The surface covered by the binder on CopZ, a copper chaperone from Maribacter, comprised one face of a helix, the loop and acidic strand that follow it, and part of a hydrophobic segment near the N-terminus. The binder was a 66-residue, three-helix minibinder. All structures and binding outcomes here are in silico predictions, reflecting how a model rated each interface rather than any measurement.

Target sequence: MKIKALTLLLFIAFISCNSSKKSISSSDKTIVATTNNTAIILIEGMACQEGCANKIQTNLLQIDGIEEATISYEKAKGEVVFNPNKVSSETILKTITNTKVKDYVYTIKNVEIKK

Starting binder: SPENEVIIVTTIITIITTIIKKNGIKSSEAINILQKTVKIIRKKVSSERAREALTKERRRAIKIIN

Predicted starting complex, target first:
């Protein structure tokens, strides 16, 4: 496992090393690429990182359009980076409150969306 | 080529998932490792097809880890 896995990882890294850079004009006034938003969500009701926060985190990561999701029990907070063309903030909030772990109830205290 | 990028991302995520499972890493740490790996790969790939494949592989890996 150790030596064989390391060899495979090195080989894959070598293959992925291709075109290093493109001289792309920074004068592009129209951004066609999808721009992600970040939702900062205050969440009440979590009891621990592994049980509650992790379950919410993994449920969010199953949704198409979620680029990143970090749910912290200690901070009582979720930070979710998402593509607003694929998923709405409403869907994110519903996923959080609909997550089932025992009899815990998760509620949204505050949401801030950063574009 | 986009097809080559798809093969590469699929292979990397499969290898990472296998390593995570064999080493008994707990789910919260495993998901964090997976997300960091995916973030790095997403910056390196050039095609949207490869980014979509990466998202699909992350979703699959989470199901395996959990």
């Amino acid at each position: 496992m150790k030596i064989k896995a390391l060899t495979l990882l090195l080989f894959i890294a070598f293959i992925s090393c291709n075109s290093s850079k493109k001289s792309i004009s920074s004068s592009d006034k129209t951004i066609v690429a999808t721009t992600n938003n970040t939702a900062i969500i205050l969440i009440e009701g979590m009891a621990c990182q592994e049980g509650c926060a992790n379950k919410i985190q993994t449920n969010l990561l199953q949704i198409d359009g979620i680029e990143e999701a970090t749910i912290s029990y200690e901070k009582a907070k979720g930070e979710v980076v998402f593509n607003p063309n694929k998923v709405s903030s409403e869907t994110i909030l519903k996923t959080i409150t609909n997550t089932k772990v025992k009899d815990y109830v998760y509620t949204i205290k505050n949401v801030e969306i950063k574009k | 080529s986009p097809e080559n990028e798809v093969i590469i991302v699929t292979t990397i995520i499969t290898i990472i998932t296998t390593i995570i499972k064999k080493n008994g890493i707990k789910s919260s740490e495993a998901i964090n490792i997976l997300q960091k790996t995916v973030k790095i790969i997403r910056k390196k790939v050039s095609s949207e097809r490869a980014r979509e494949a990466l998202t699909k592989e992350r979703r699959r890996a989470i199901k395996i880890i959990n």

In the starting complex, binder helix 2 ran from Ser28, beside target Glu50, to Lys39 and Arg42, which paired with target Glu68 and Glu67. Helix 3 met target Thr58, Leu61 and Gln62, and helix 1 touched the N-terminal segment. Each round mutated the current lead, initially this design, and was compared with it. Mutations always refer to the binder.

In round 1, K39Y gave a much poorer predicted binder. Lys39, on helix 2, had lain against target Glu68 and formed a salt bridge with it, whereas the variant could not be placed on the target with confidence. Tyrosine can donate a hydrogen bond but is uncharged, so the lost charge pair was a likely cause.

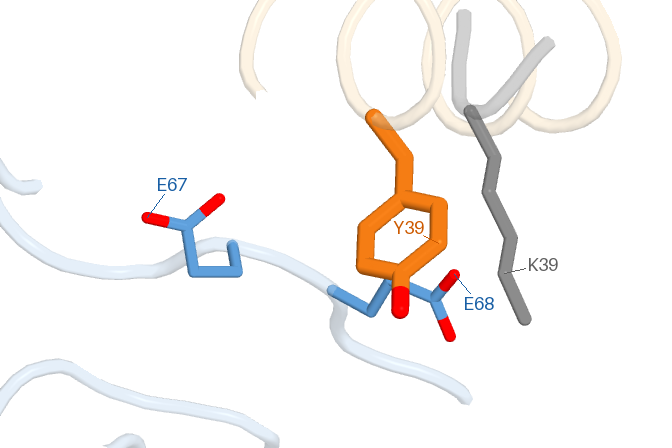
K39Y near target Glu67 and Glu68, with the old side chain in gray, the new one in orange and target residues in blue. In every panel, a dashed line is a polar contact in that particular model; only those that persist from model to model count as bonds in the text.

Round 2 introduced I8W+R42P, which ranked far worse. Ile8 on helix 1 had rested against target Ile15, and Arg42 on helix 2 had formed a salt bridge with target Glu67. No reliable complex emerged. Proline removes that charge and tends to disrupt helices, although the bulky tryptophan may also have contributed.

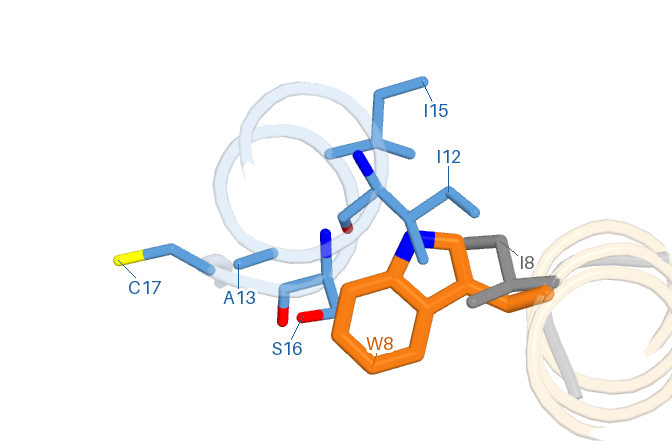
I8W, with the variant laid onto the earlier pose, near target Ile12, Ile15 and Cys17.

T11F+I15M, in round 3, was computed to be unfavorable. Neither helix 1 position held a steady target contact before or after, but the binder shifted. Its Glu52 gained a salt bridge to target Lys86, while its Arg59 lost a hydrogen bond to the backbone of target Gln62 and its Ile62 left target Thr58. The effect therefore appeared indirect.

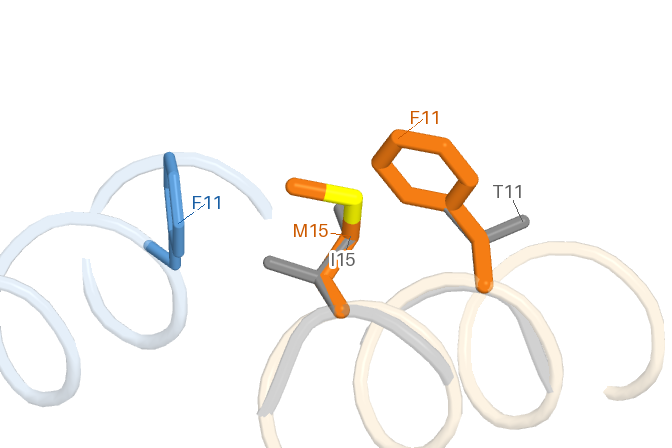
T11F+I15M near target Phe11, with the old binder laid onto the new pose.

In round 4, R58L was expected to reduce affinity sharply. Arg58, on helix 3, had packed against target Leu61 and hydrogen-bonded to the backbone of target Ile66 and Glu67. With leucine, the binding mode became uncertain. Leucine offers hydrophobic surface but no side-chain donors, which suggested that the backbone bonds mattered.

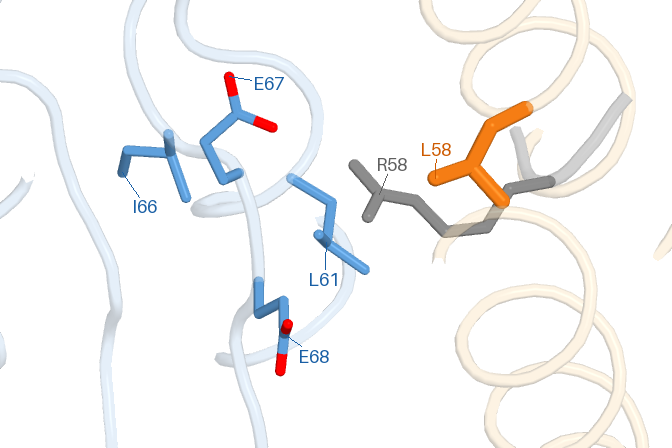
R58L beside target Leu61, Ile66, Glu67 and Glu68.

Round 5 tested Q35E+R59H, and the pair was predicted to be very harmful. Gln35 on helix 2 had lain on target Leu61 and bonded to the backbone of target Ala69, while Arg59 on helix 3 had engaged target Gln62. The variant had no dependable placement. Glutamate lacks the amide donor and adds negative charge near an acidic strand, and histidine is shorter than arginine and mostly neutral. Either could have been responsible.

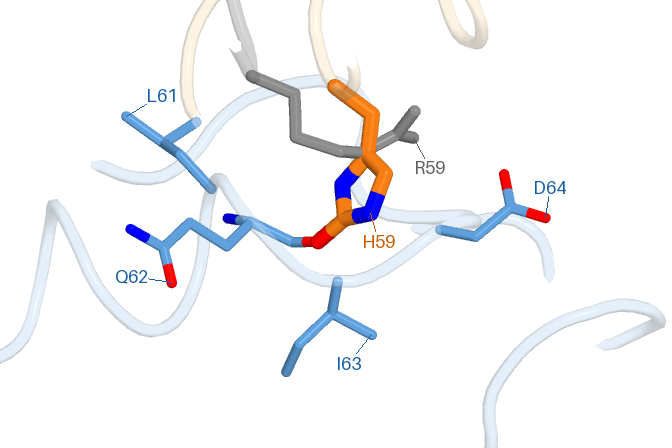
R59H beside target Leu61, Gln62 and Asp64.

R59K, in round 6, produced a better predicted binder and became the current lead. Arg59 had packed against target Gln62 and bonded to its backbone. In a shifted pose, Lys59 gave up that bond, kept the packing and formed a salt bridge with target Asp64. Since both residues are positive, the gain probably came from how the lysine's charge was positioned.

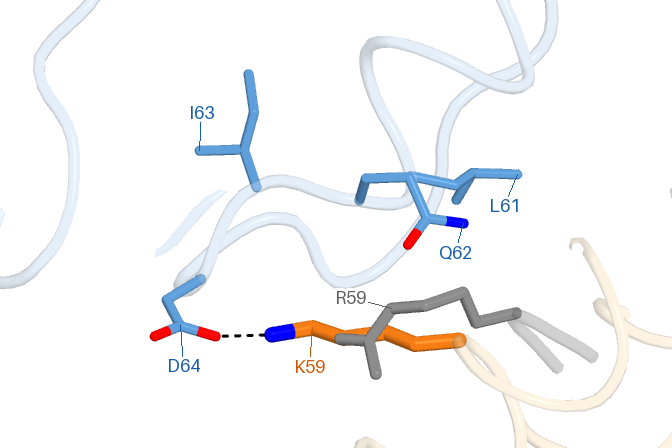
R59K beside target Leu61, Gln62 and Asp64.

In round 7, R42L+S46H ranked far below the current lead. Arg42 had paired with target Glu67, whereas Ser46, in a binder loop, had no steady partner. The variant could not be docked reliably. Leucine suits a helix, unlike the earlier proline, so the shared loss of charge was a plausible explanation, though neither Arg42 mutation was tested alone.

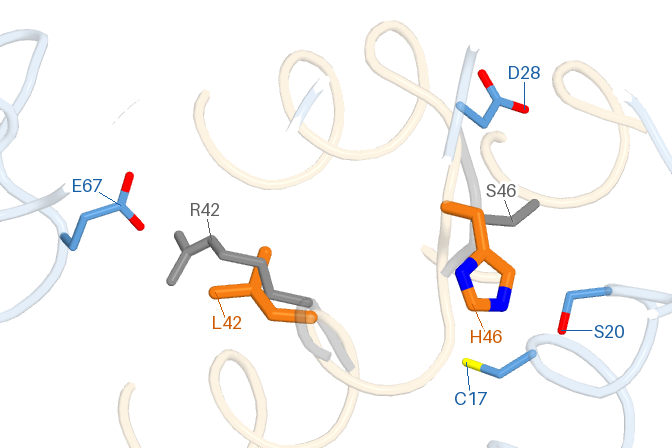
R42L+S46H, with the variant laid onto the earlier pose, near target Cys17, Ser20, Asp28 and Glu67.

Round 8 combined R58K+K59N and was computed to be strongly unfavorable. In the current lead, Arg58 bonded to the backbone of target Leu61, Ile66 and Glu67, and Lys59 paired with target Asp64. No trustworthy pose remained. Lysine keeps the charge at position 58 but lacks arginine's broad array of donors, and asparagine cannot form the salt bridge at 59. The two effects could not be separated.

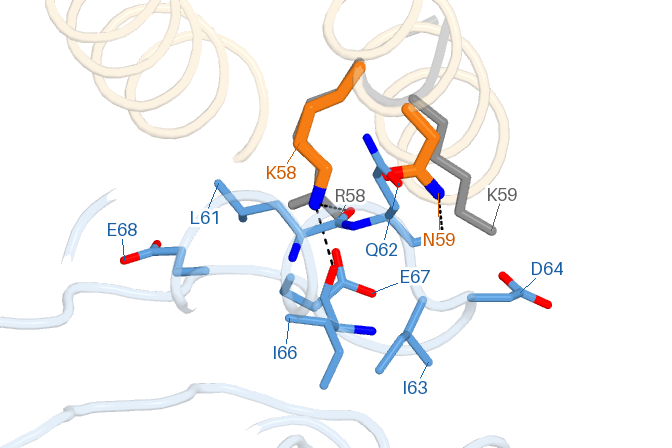
R58K+K59N beside target Leu61, Gln62, Asp64, Ile66 and Glu67.

I12P+S47G, in round 9, was predicted to be harmless but no improvement, and was not retained. Binder Ile12 on helix 1 and Ser47 in a loop had lacked steady contacts. Pro12 settled against target Phe14, while Gly47 stayed free. As the pose moved, binder Arg42 gained a bond to the backbone of target Glu67 and binder Lys26 lost contact with target Glu50, changes that may have offset each other.

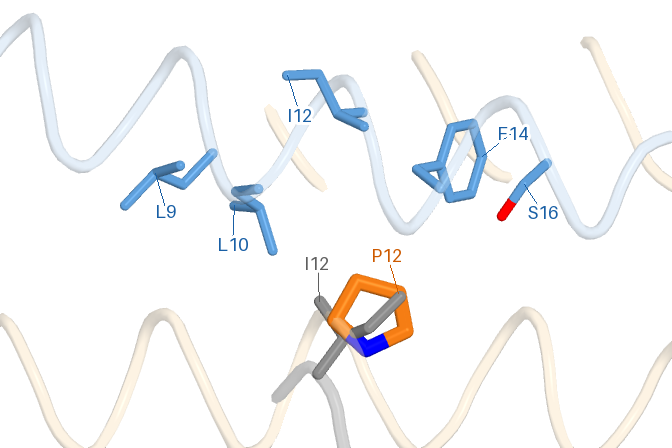
I12P near target Leu9, Leu10, Ile12 and Phe14.

In round 10, S28G+I62T was expected to reduce affinity substantially. Ser28, early in helix 2, had hydrogen-bonded to target Glu50 through both backbone and side chain, but Gly28 only grazed target Asn54 and Gln57. On helix 3, Ile62 had covered target Thr58 and Leu61, while the smaller, more polar Thr62 reached only Thr58. The binder shifted, its Lys63 meeting target Gln62 as its Lys26 and Ile31 lost their contacts with Glu50 and Thr58. Both mutations plausibly loosened the hold on the target helix.

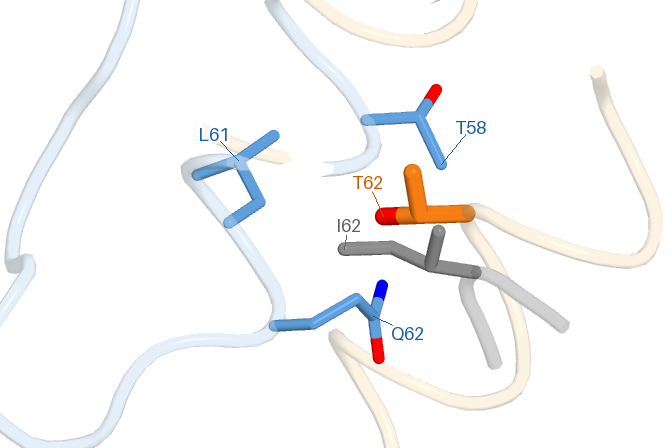
I62T beside target Thr58, Leu61 and Gln62.

Round 11 applied E5Q+R58L, which made a far poorer predicted binder. Glu5 on helix 1 had no steady contact, whereas Arg58 had tied helix 3 to the target backbone. The complex again could not be modelled confidently. R58L had done the same alone, so it was probably sufficient here.

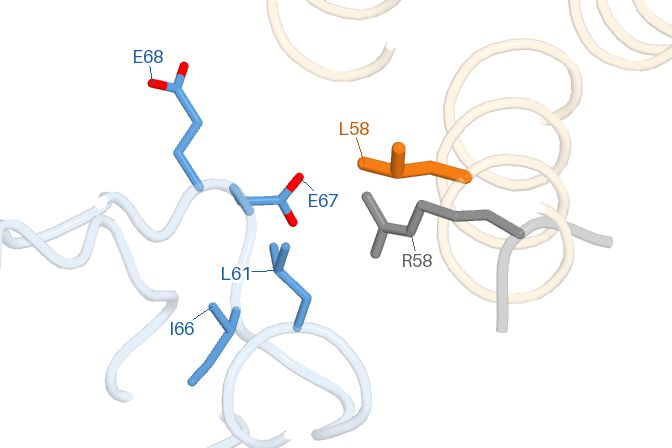
R58L among target Leu61, Ile66, Glu67 and Glu68.

K39E, in round 12, was predicted to be severely harmful. It replaced the salt-bridge partner of target Glu68 with a like charge, and no credible binding mode was found. Repulsion was plausible, but neutral tyrosine had also fared badly, pointing to a need for the positive charge itself.

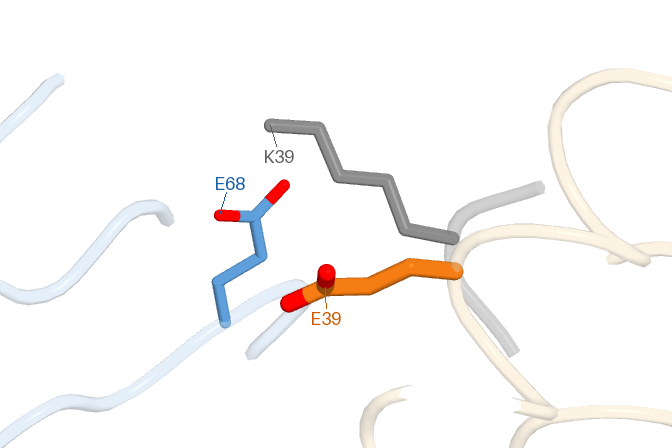
K39E beside target Glu68.

In round 13, S27H+S28Q ranked much worse. At the start of helix 2, Ser27 had only brushed target Glu50 and Asn54, while Ser28 had hydrogen-bonded to Glu50. The variant's position was left unresolved. With the glycine result, this hinted that position 28 suited a small hydroxyl side chain, although both tests included a second mutation.

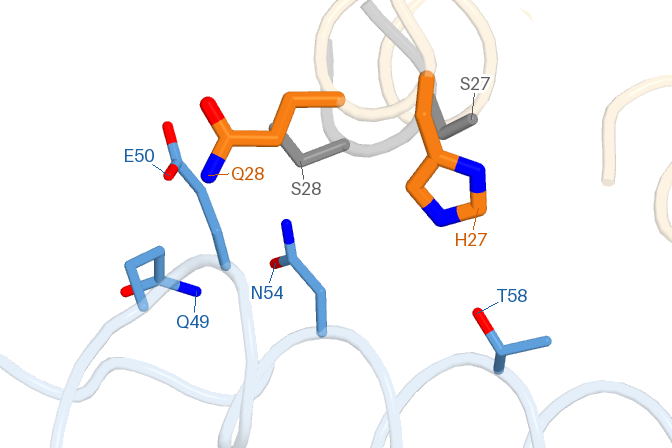
S27H+S28Q near target Gln49, Glu50, Asn54 and Thr58.

Round 14 introduced I8M+A30G, which was computed to be favorable and became the current lead. Ile8 had by then no steady contact, but Met8 packed against target Cys17. Position 30, on helix 2, had no steady partner as alanine or glycine. The pose shifted, and binder Arg42 added a bond to the backbone of target Glu67. Flexible, unbranched methionine may have reached the target more easily, but its contribution was not isolated.

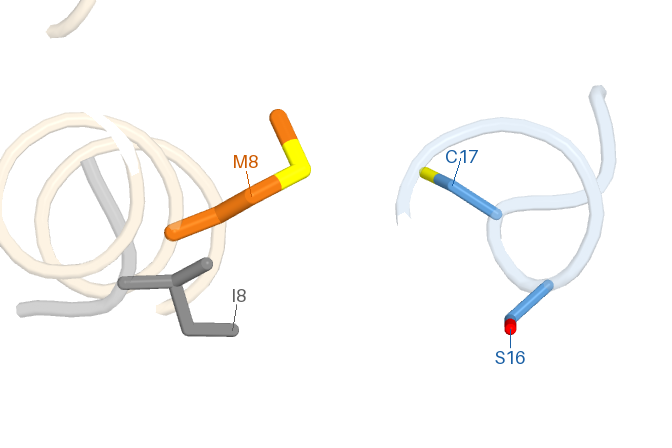
I8M beside target Ser16 and Cys17.

P2K+N66D, in round 15, was expected to reduce affinity greatly. Position 2, on helix 1, made no steady contact in either form. The binder's C-terminal Asn66 had hydrogen-bonded to target Asn54, whereas Asp66 lay against target Thr58 instead. The pose moved, and binder Arg42 lost its new backbone bond. Exchanging an amide donor for a negative charge may have suited this acidic surface poorly, though an indirect effect of P2K remained possible.

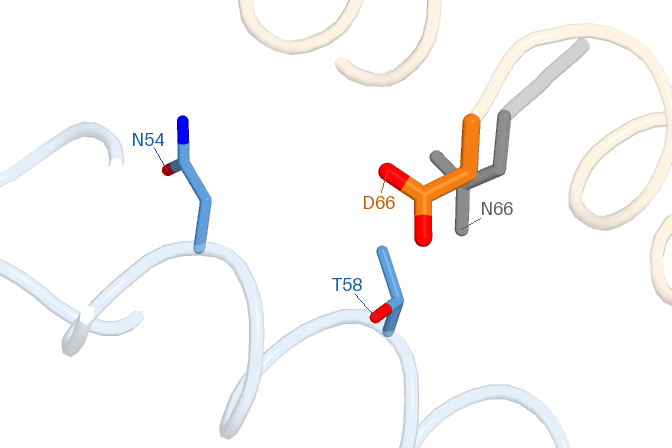
N66D near target Asn54 and Thr58.

In round 16, T18K+T37I ranked better and was adopted as the current lead. Position 18, on helix 1, had no steady contact before or after. On helix 2, Thr37 had rested on target Leu10, while Ile37 made only glancing contact with target Leu9. Isoleucine is a reasonable neighbor for this hydrophobic segment, but the contacts did not explain the gain.

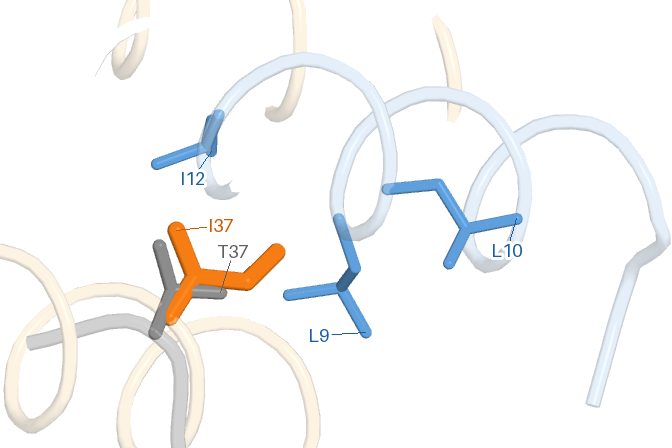
T37I near target Leu9, Leu10 and Ile12.

Round 17 tested K18I+K39S and yielded a much poorer predicted binder. Position 18 still had no steady partner. Ser39 hydrogen-bonded to target Glu68 but lost the lysine's packing and salt bridge. In the shifted complex, binder Lys44 met target Phe14 and binder Ile31 left target Thr58. A neutral hydrogen bond apparently could not replace the charge pair, in line with the other position 39 variants, although K18I may have shared the cost.

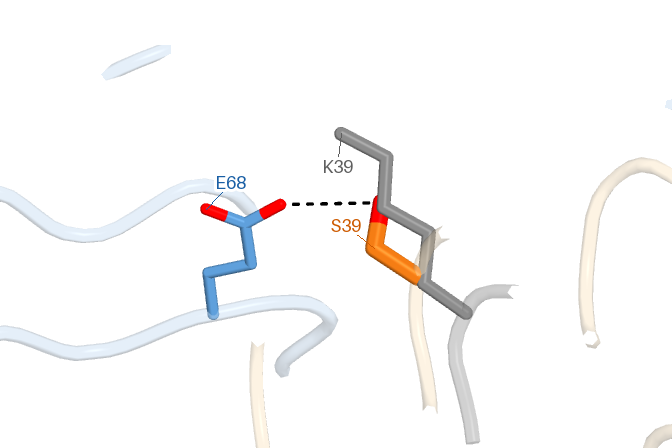
K39S beside target Glu68.

E48L, in round 18, was computed to be highly unfavorable. Glu48, on helix 3, had made only marginal contact with target Lys86, yet the leucine variant had no reliable pose. So faint a contact did not account for the result, though longer-range charge attraction may have been involved.

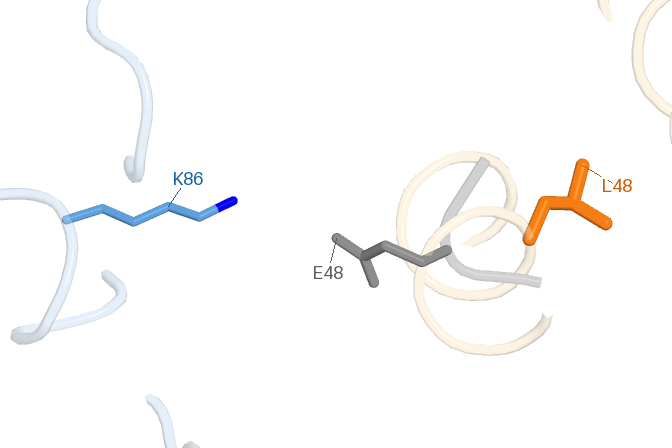
E48L, with the variant laid onto the earlier pose, near target Lys86.

In round 19, I19A+I40V ranked far worse. Ile19 on helix 1 had just skimmed target Leu8, Ile40 on helix 2 had no steady contact, and neither smaller replacement engaged the target. Elsewhere, target Glu50 lost its packing with binder Lys26 and its hydrogen bond to the backbone of binder Ser28. Trimming these hydrophobic side chains may have altered the binder's own packing and disturbed that region indirectly.

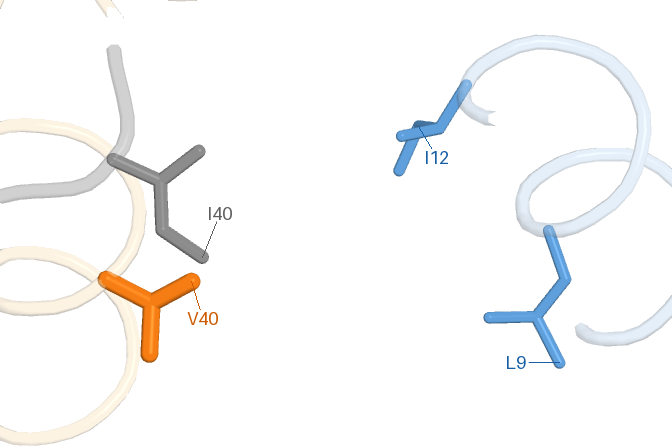
I40V near target Leu9 and Ile12.

The best design overall was the lead from round 16, carrying I8M+T18K+A30G+T37I+R59K. It ranked far better than the starting design, and its interface was predicted with confidence.

Final binder: SPENEVIMVTTIITIITKIIKKNGIKSSEGINILQKIVKIIRKKVSSERAREALTKERKRAIKIIN

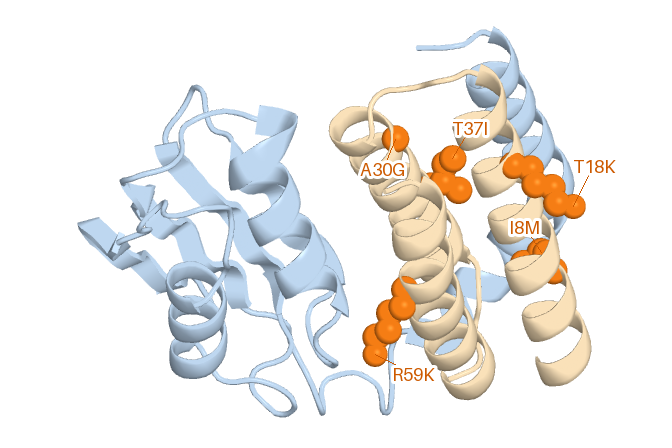
The whole final complex, with the target in pale blue, the binder in pale orange and side chains that differ from the start as orange spheres.

Overall, the predictions favored positive binder side chains along the target's acidic loop and strand: Lys39 for Glu68, Arg42 for Glu67 and Lys59 for Asp64, with Arg58 donating hydrogen bonds to the backbone of Leu61, Ile66 and Glu67. Support was most direct at positions 39, 58 and 59, where single mutations were tested. On the target helix, they favored hydrophobic binder Ile31 and Ile62 over Thr58 and Leu61, and a small hydroxyl, binder Ser28, at Glu50. Neutral amides completed the interface, with binder Gln35, Asn32 and Asn66 bonding to the target's Ala69 backbone, Gln57 and Asn54, respectively. These assignments rested on paired mutations or on contacts alone.

The predictions argued against neutralizing or reversing the positive charges, replacing Arg58 or adding acidic residues near this surface. They also cautioned against replacing binder Glu48 with leucine or shrinking Ile19 and Ile40 together, even though those positions made little or no direct contact with the target.